# Reshaping a nanobody against a DUF910 protein

The target was a DUF910 family protein from Lactobacillales. Its binding site combined a helical surface of hydrophobic and acidic side chains with an exposed strand and neighboring loops.

Target sequence: METLYDVQQLFKQFGMYIYVGARIYDIELMMIELKKLYEGQLVDRDTYLQARHILQREHRIEESRGKQKGID

Starting nanobody: QVQLQESGGGLVQAGGSLRLSCAASGRNFTIPRAGWYRQAPGKEREFVATIRLLGTTNYADSVKGRFTISRDNAKNTVYLQMNSLKPEDTAVYYCAALVVYVIGGSYVGKGSEYWGQGTQVTVSS

Backbone model:
């Protein structure tokens, strides 16, 4: 698991489609839903940690872009 | 569907404090981003503060250090703590939220912007 697309495919296995019109919002929702899957024991620790790392990386990238473009 | 209701406005003396609340009511939704905006008579509506789902905030320069936005996701409520109020803070304060609906266990469609009816804040000398 290496990309945001791979994390999206993980959510698809649970019937979850997270696409709300802006990448920063999609990533933040995915972070919340990933934690719920882990706390509900639906994903193992290794899968959770890999997906969380990817989401944190992508979140940092999107936050930098948002600061350059200002407030939504 | 989703409705936003502001509360907590009123008349306060300069130097005082108020706390505004914005409660979102409805079913099967989440709020990726919410904020406060204000409009004084004869002026255009201006940005005050925003907060995203994970807690990231932004403030207008005119309120930094005096106002604090926060949210309680369990209650679908957004707050604006306003300290050290000045007469220039007198305005109608509006809550705005980007609302996303959950359908069939998924977040579907682009979010839509919703606005409250506003609450008056009046700061006297």

Every structure and outcome here is a prediction from a modeled interface, not a measurement. Numbering is sequential along each chain rather than by an antibody scheme, and residues belong to the nanobody unless labeled as the target's. Each candidate was built on the running best and compared with it.

## Val100→Tyr

Val100, in the CDR3 loop, rested against target Val20. With tyrosine there, the nanobody was predicted to bind worse. Tyr100 kept the contact and hydrogen-bonded to the backbone of target Val20, but Gly111 lost its own bond to that residue. The larger ring may have displaced part of the loop.

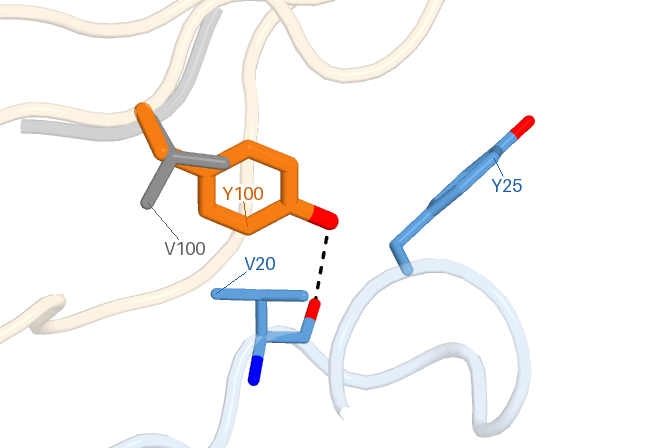
Val100→Tyr beside target Val20 and Tyr25, with the old side chain gray, the new one orange and target residues blue. Dashes in these pictures mark polar contacts in a single prediction; only those that persist from model to model count as bonds in the text.

## Tyr107→Ala

Tyr107 in CDR3 touched target Ile18, Val20, Leu29 and Glu33, hydrogen-bonded to that glutamate, and paired its backbone with target Tyr17. When alanine was modeled, the complex was destabilized. Only the backbone pairing survived, suggesting that the ring's reach from strand to helix mattered.

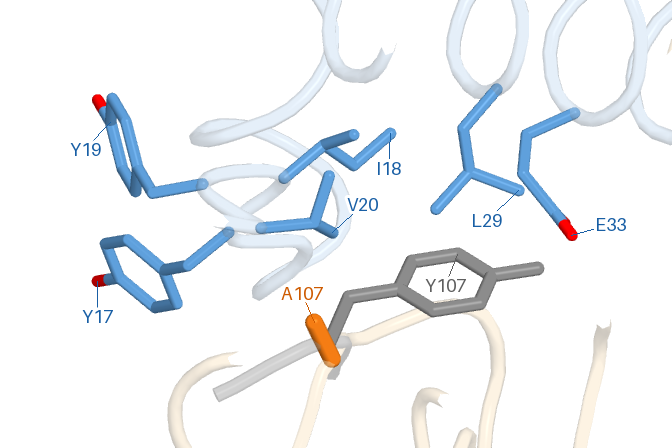
Tyr107→Ala with target Tyr17, Ile18, Val20, Leu29 and Glu33.

## Arg52→His

Arg52 in CDR2 lay along target Ile24, Tyr25 and Glu28 and formed salt bridges with target Glu28 and Glu63. Grafting histidine onto the running best loosened its predicted grip. His52 still touched target Tyr25 and hydrogen-bonded to target Glu28, but both salt bridges vanished, as did the Gly111 backbone bond. Shorter and mostly neutral, histidine probably could not span the two carboxylates.

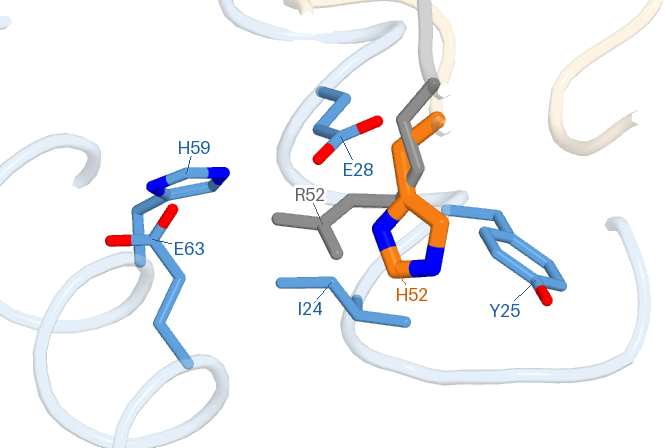
Arg52→His with target Ile24, Tyr25, Glu28 and Glu63.

## Arg52→Tyr

The same arginine, bridging two target glutamates, was next changed to tyrosine. The predicted effect on binding was strongly negative. This candidate could not be placed reliably on the target, so its contacts were unknown, though losing the positive charge was a plausible cause.

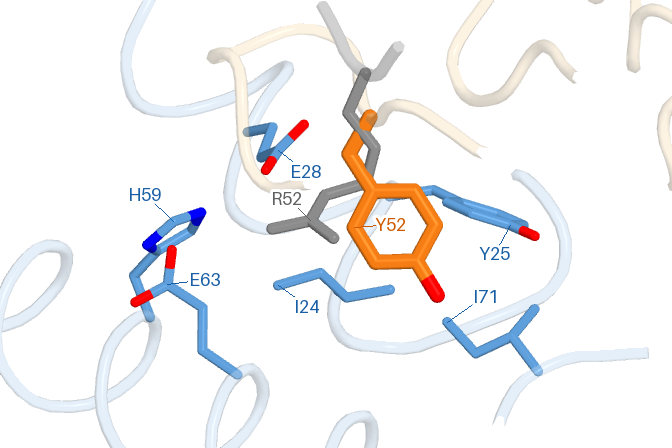
Arg52→Tyr with target Tyr25, Glu28, His59 and Glu63.

## Gly111→Pro

Gly111 in CDR3 shared a backbone hydrogen bond with target Val20. With proline in its place, the nanobody was expected to bind better, and this candidate became the running best. Pro111 gave up the bond and settled against target Tyr25, while Thr30 reached target Leu29 and Leu53 reached target Glu28. Proline's ring likely added nonpolar contact and stiffened the loop.

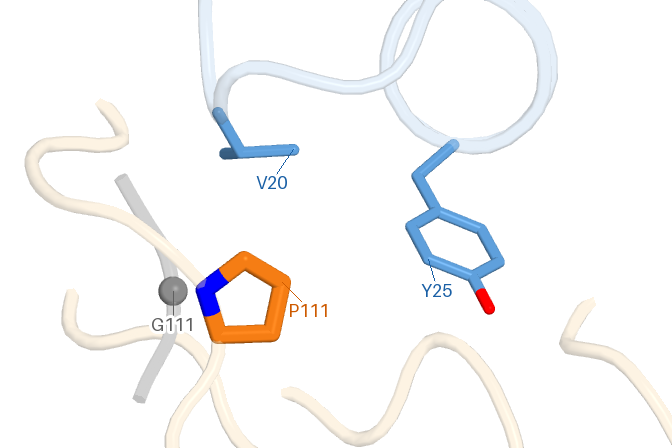
Gly111→Pro beside target Val20 and Tyr25.

## Tyr107→Arg

Tyr107 now touched target Ile18, Leu29 and Glu33, with its hydrogen bonds intact. Modeling arginine there destabilized the complex. Arg107 paired with the backbone of target Tyr17 and Tyr19 and formed a salt bridge with target Glu33, but also came near target Lys36. Repulsion between like charges and loss of the ring probably outweighed the gains.

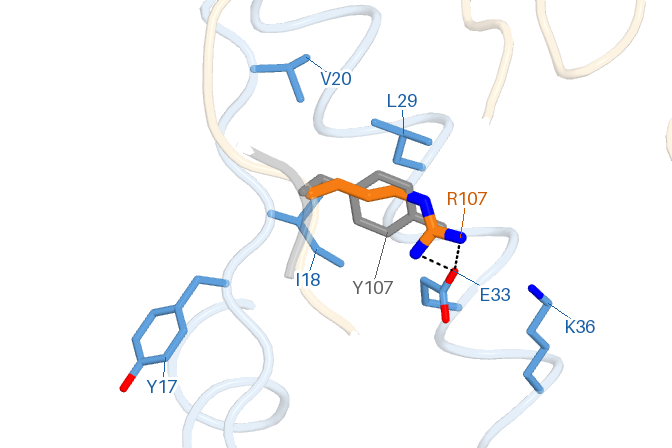
Tyr107→Arg with target Tyr17, Leu29, Glu33 and Lys36.

## Leu53→Ser

Leu53 in CDR2 nestled among target Glu28, Leu29 and Ile32. Putting serine into the running best greatly loosened its computed grip. Ser53 retained only target Ile32, and Pro32 and Arg52 lost packing as well. New polar contacts from Arg33 and Arg52 apparently could not replace leucine's hydrophobic fit against the helix.

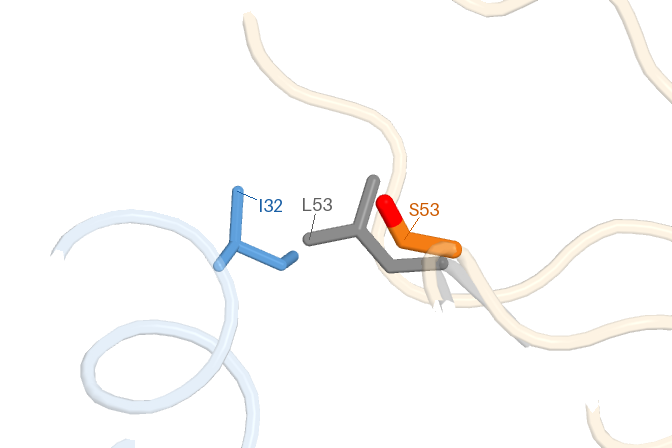
Leu53→Ser near target Ile32, with the old binder laid onto the new pose.

## Val102→Leu

Val102 in CDR3 had no lasting contact with the target. The predicted effect of leucine on binding was positive, and the change was carried forward. Leu102 only grazed target Met16, while Leu53 gained a backbone hydrogen bond to target Glu28 and Val100 reached target Leu29. The benefit may have been indirect, since the local contact explained little.

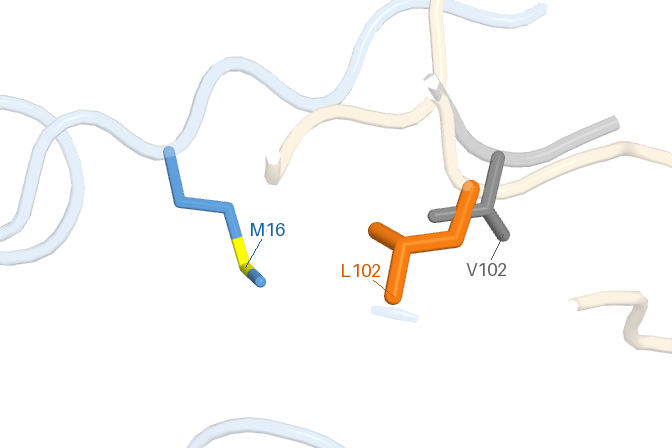
Val102→Leu beside target Met16.

## Tyr107→Lys

In the new running best, Tyr107 paired with the target strand, touched target Leu29 and hydrogen-bonded to target Glu33. With lysine there, the nanobody was predicted to bind far worse. Like arginine, Lys107 kept the strand pairing and formed a salt bridge with target Glu33 while sitting near target Lys36. The newly gained Leu53 and Val100 contacts also disappeared. A positive charge again seemed a poor substitute for the ring.

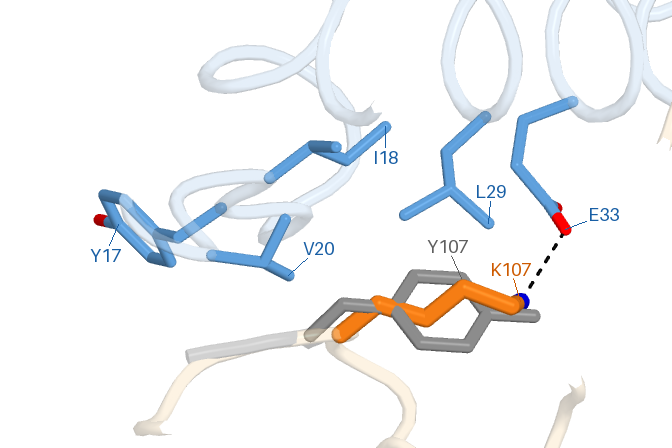
Tyr107→Lys with target Tyr17, Leu29 and Glu33.

## Ser106→Phe

Ser106 in CDR3 hydrogen-bonded to the backbone of target Gly15 and Tyr17 and leaned on the latter. When phenylalanine was modeled, the complex was strongly destabilized. Phe106 still touched target Tyr17, and Gly105 gained a backbone bond there, but serine's bonds were gone. A small hydroxyl side chain probably fitted the strand edge as a bulky ring could not.

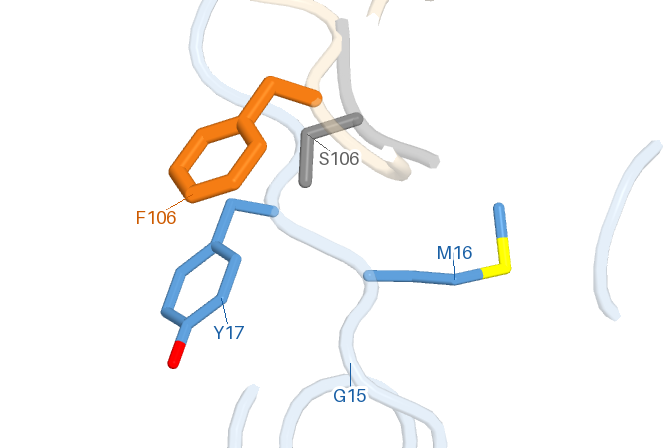
Ser106→Phe with target Gly15, Met16 and Tyr17.

## Arg33→Glu

Arg33 in CDR1 touched and hydrogen-bonded to target Tyr25 and made a salt bridge with target Asp72. Grafting in glutamate improved the predicted grip, giving a new running best. Glu33 kept both interactions with the tyrosine but lost the salt bridge, while Val108 gained contact with target Tyr17. The bridge appeared dispensable, although the contacts did not clearly explain why reversing the charge helped.

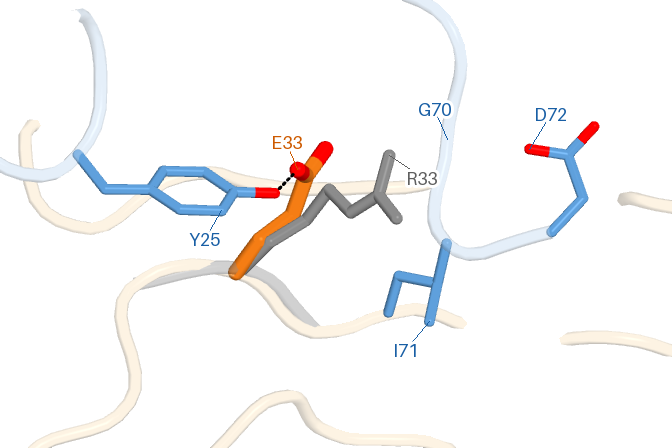
Arg33→Glu with target Tyr25, Gly70, Ile71 and Asp72.

## Ser106→Met

Ser106, still bonded to the backbone of target Gly15 and Tyr17, was changed to methionine. The computed effect on binding was negative. Met106 touched target Tyr17 without those bonds, and Val108 lost its contact there. As with phenylalanine, the missing hydroxyl was the likely cost.

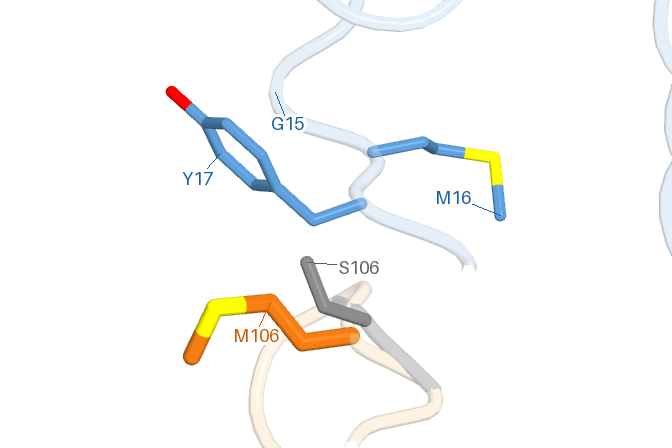
Ser106→Met with target Gly15, Met16 and Tyr17.

## Leu54→Asn

Leu54 in CDR2 covered target Glu28, Met31 and Ile32. With asparagine instead, the nanobody was expected to bind far worse. Asn54 gained a hydrogen bond to target His59 but left the methionine and isoleucine, while Tyr37 and Thr50 lost hold of the target's tail. One polar bond seemingly could not pay for uncovering a hydrophobic patch.

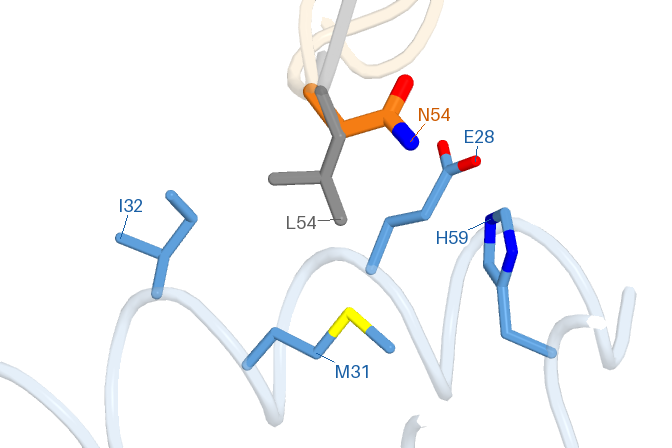
Leu54→Asn with target Glu28, Met31, Ile32 and His59.

## Leu54→Val

The same leucine on the target helix was then shortened to valine. The modeled complex was destabilized. Val54 reached only target Glu28, and neighboring Arg52 and Leu53 lost contacts too. Hydrophobicity alone appeared insufficient without the length to reach target Met31 and Ile32.

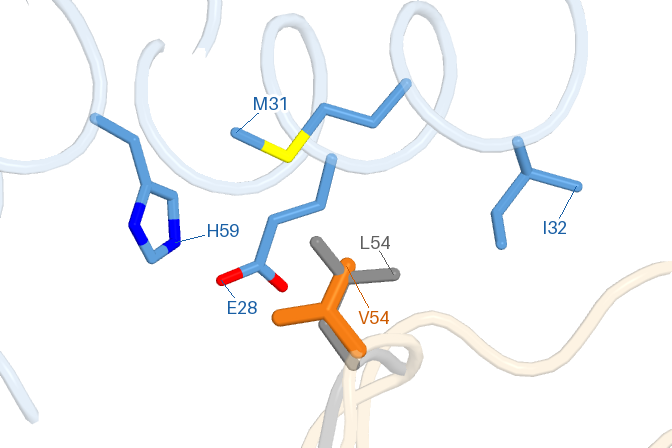
Leu54→Val with target Glu28, Met31, Ile32 and His59.

## Val108→Gly

Val108 in CDR3 lay against target Tyr17. Introducing glycine loosened the running best's predicted grip. Gly108 merely brushed target Tyr19 and Val20, and Thr50 parted from target Gly70. Removing the side chain probably cost packing and made this strand-pairing segment more flexible.

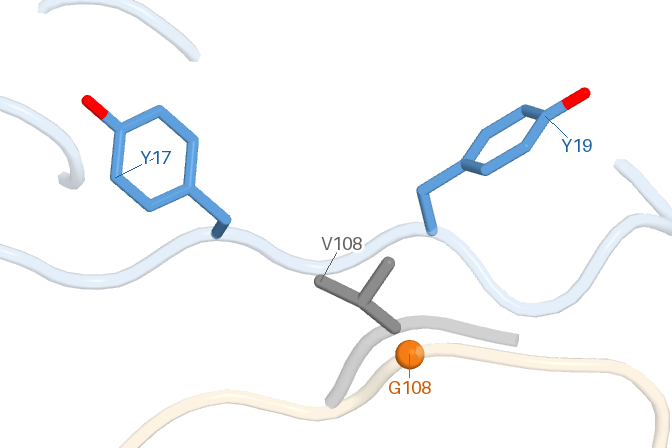
Val108→Gly beside target Tyr17 and Tyr19.

## Thr57→Ser

Thr57 in CDR2 hydrogen-bonded through its backbone to target Gln68. The predicted effect of serine on binding was about neutral, so the running best stayed as it was. Ser57 made no persistent contact, and Tyr37 and Thr50 let go of target Ile71 and Gly70, suggesting that these tail contacts contributed little.

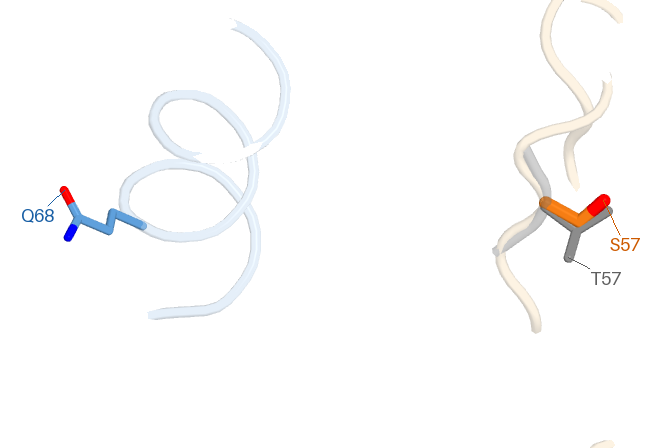
Thr57→Ser beside target Gln68.

## The best design and what this target wants

The best design carried Arg33→Glu/Val102→Leu/Gly111→Pro. Its interface was modeled with confidence, and it was predicted to bind far better than the starting nanobody.

Final sequence: QVQLQESGGGLVQAGGSLRLSCAASGRNFTIPEAGWYRQAPGKEREFVATIRLLGTTNYADSVKGRFTISRDNAKNTVYLQMNSLKPEDTAVYYCAALVVYLIGGSYVGKPSEYWGQGTQVTVSS

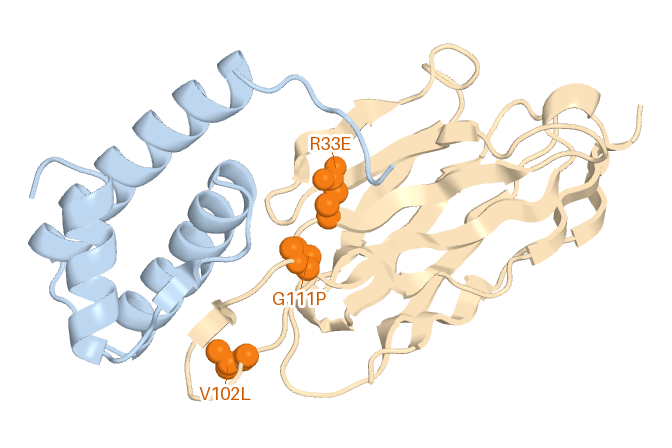
The final complex, with the target pale blue, the nanobody pale orange and the side chains changed by Arg33→Glu/Val102→Leu/Gly111→Pro as orange spheres.

On the helical surface, the predictions favored a long, positive Arg52 between target Glu28 and Glu63, with leucines at 53 and 54 covering target Leu29, Met31 and Ile32. Along the strand, they favored the small hydroxyl of Ser106, the neutral aromatic ring of Tyr107 and the packing of Val108. Pro111 and Glu33 were preferred around target Tyr25, as was Leu102 at the rim, though the reasons for the latter two remained unclear.

The predictions argued against removing the charge at 52, shorter or polar side chains at 53 and 54, tyrosine at 100, large nonpolar groups at 106, alanine or positive charge at 107, and glycine at 108. A new hydrogen bond or salt bridge generally did not make up for lost hydrophobic packing.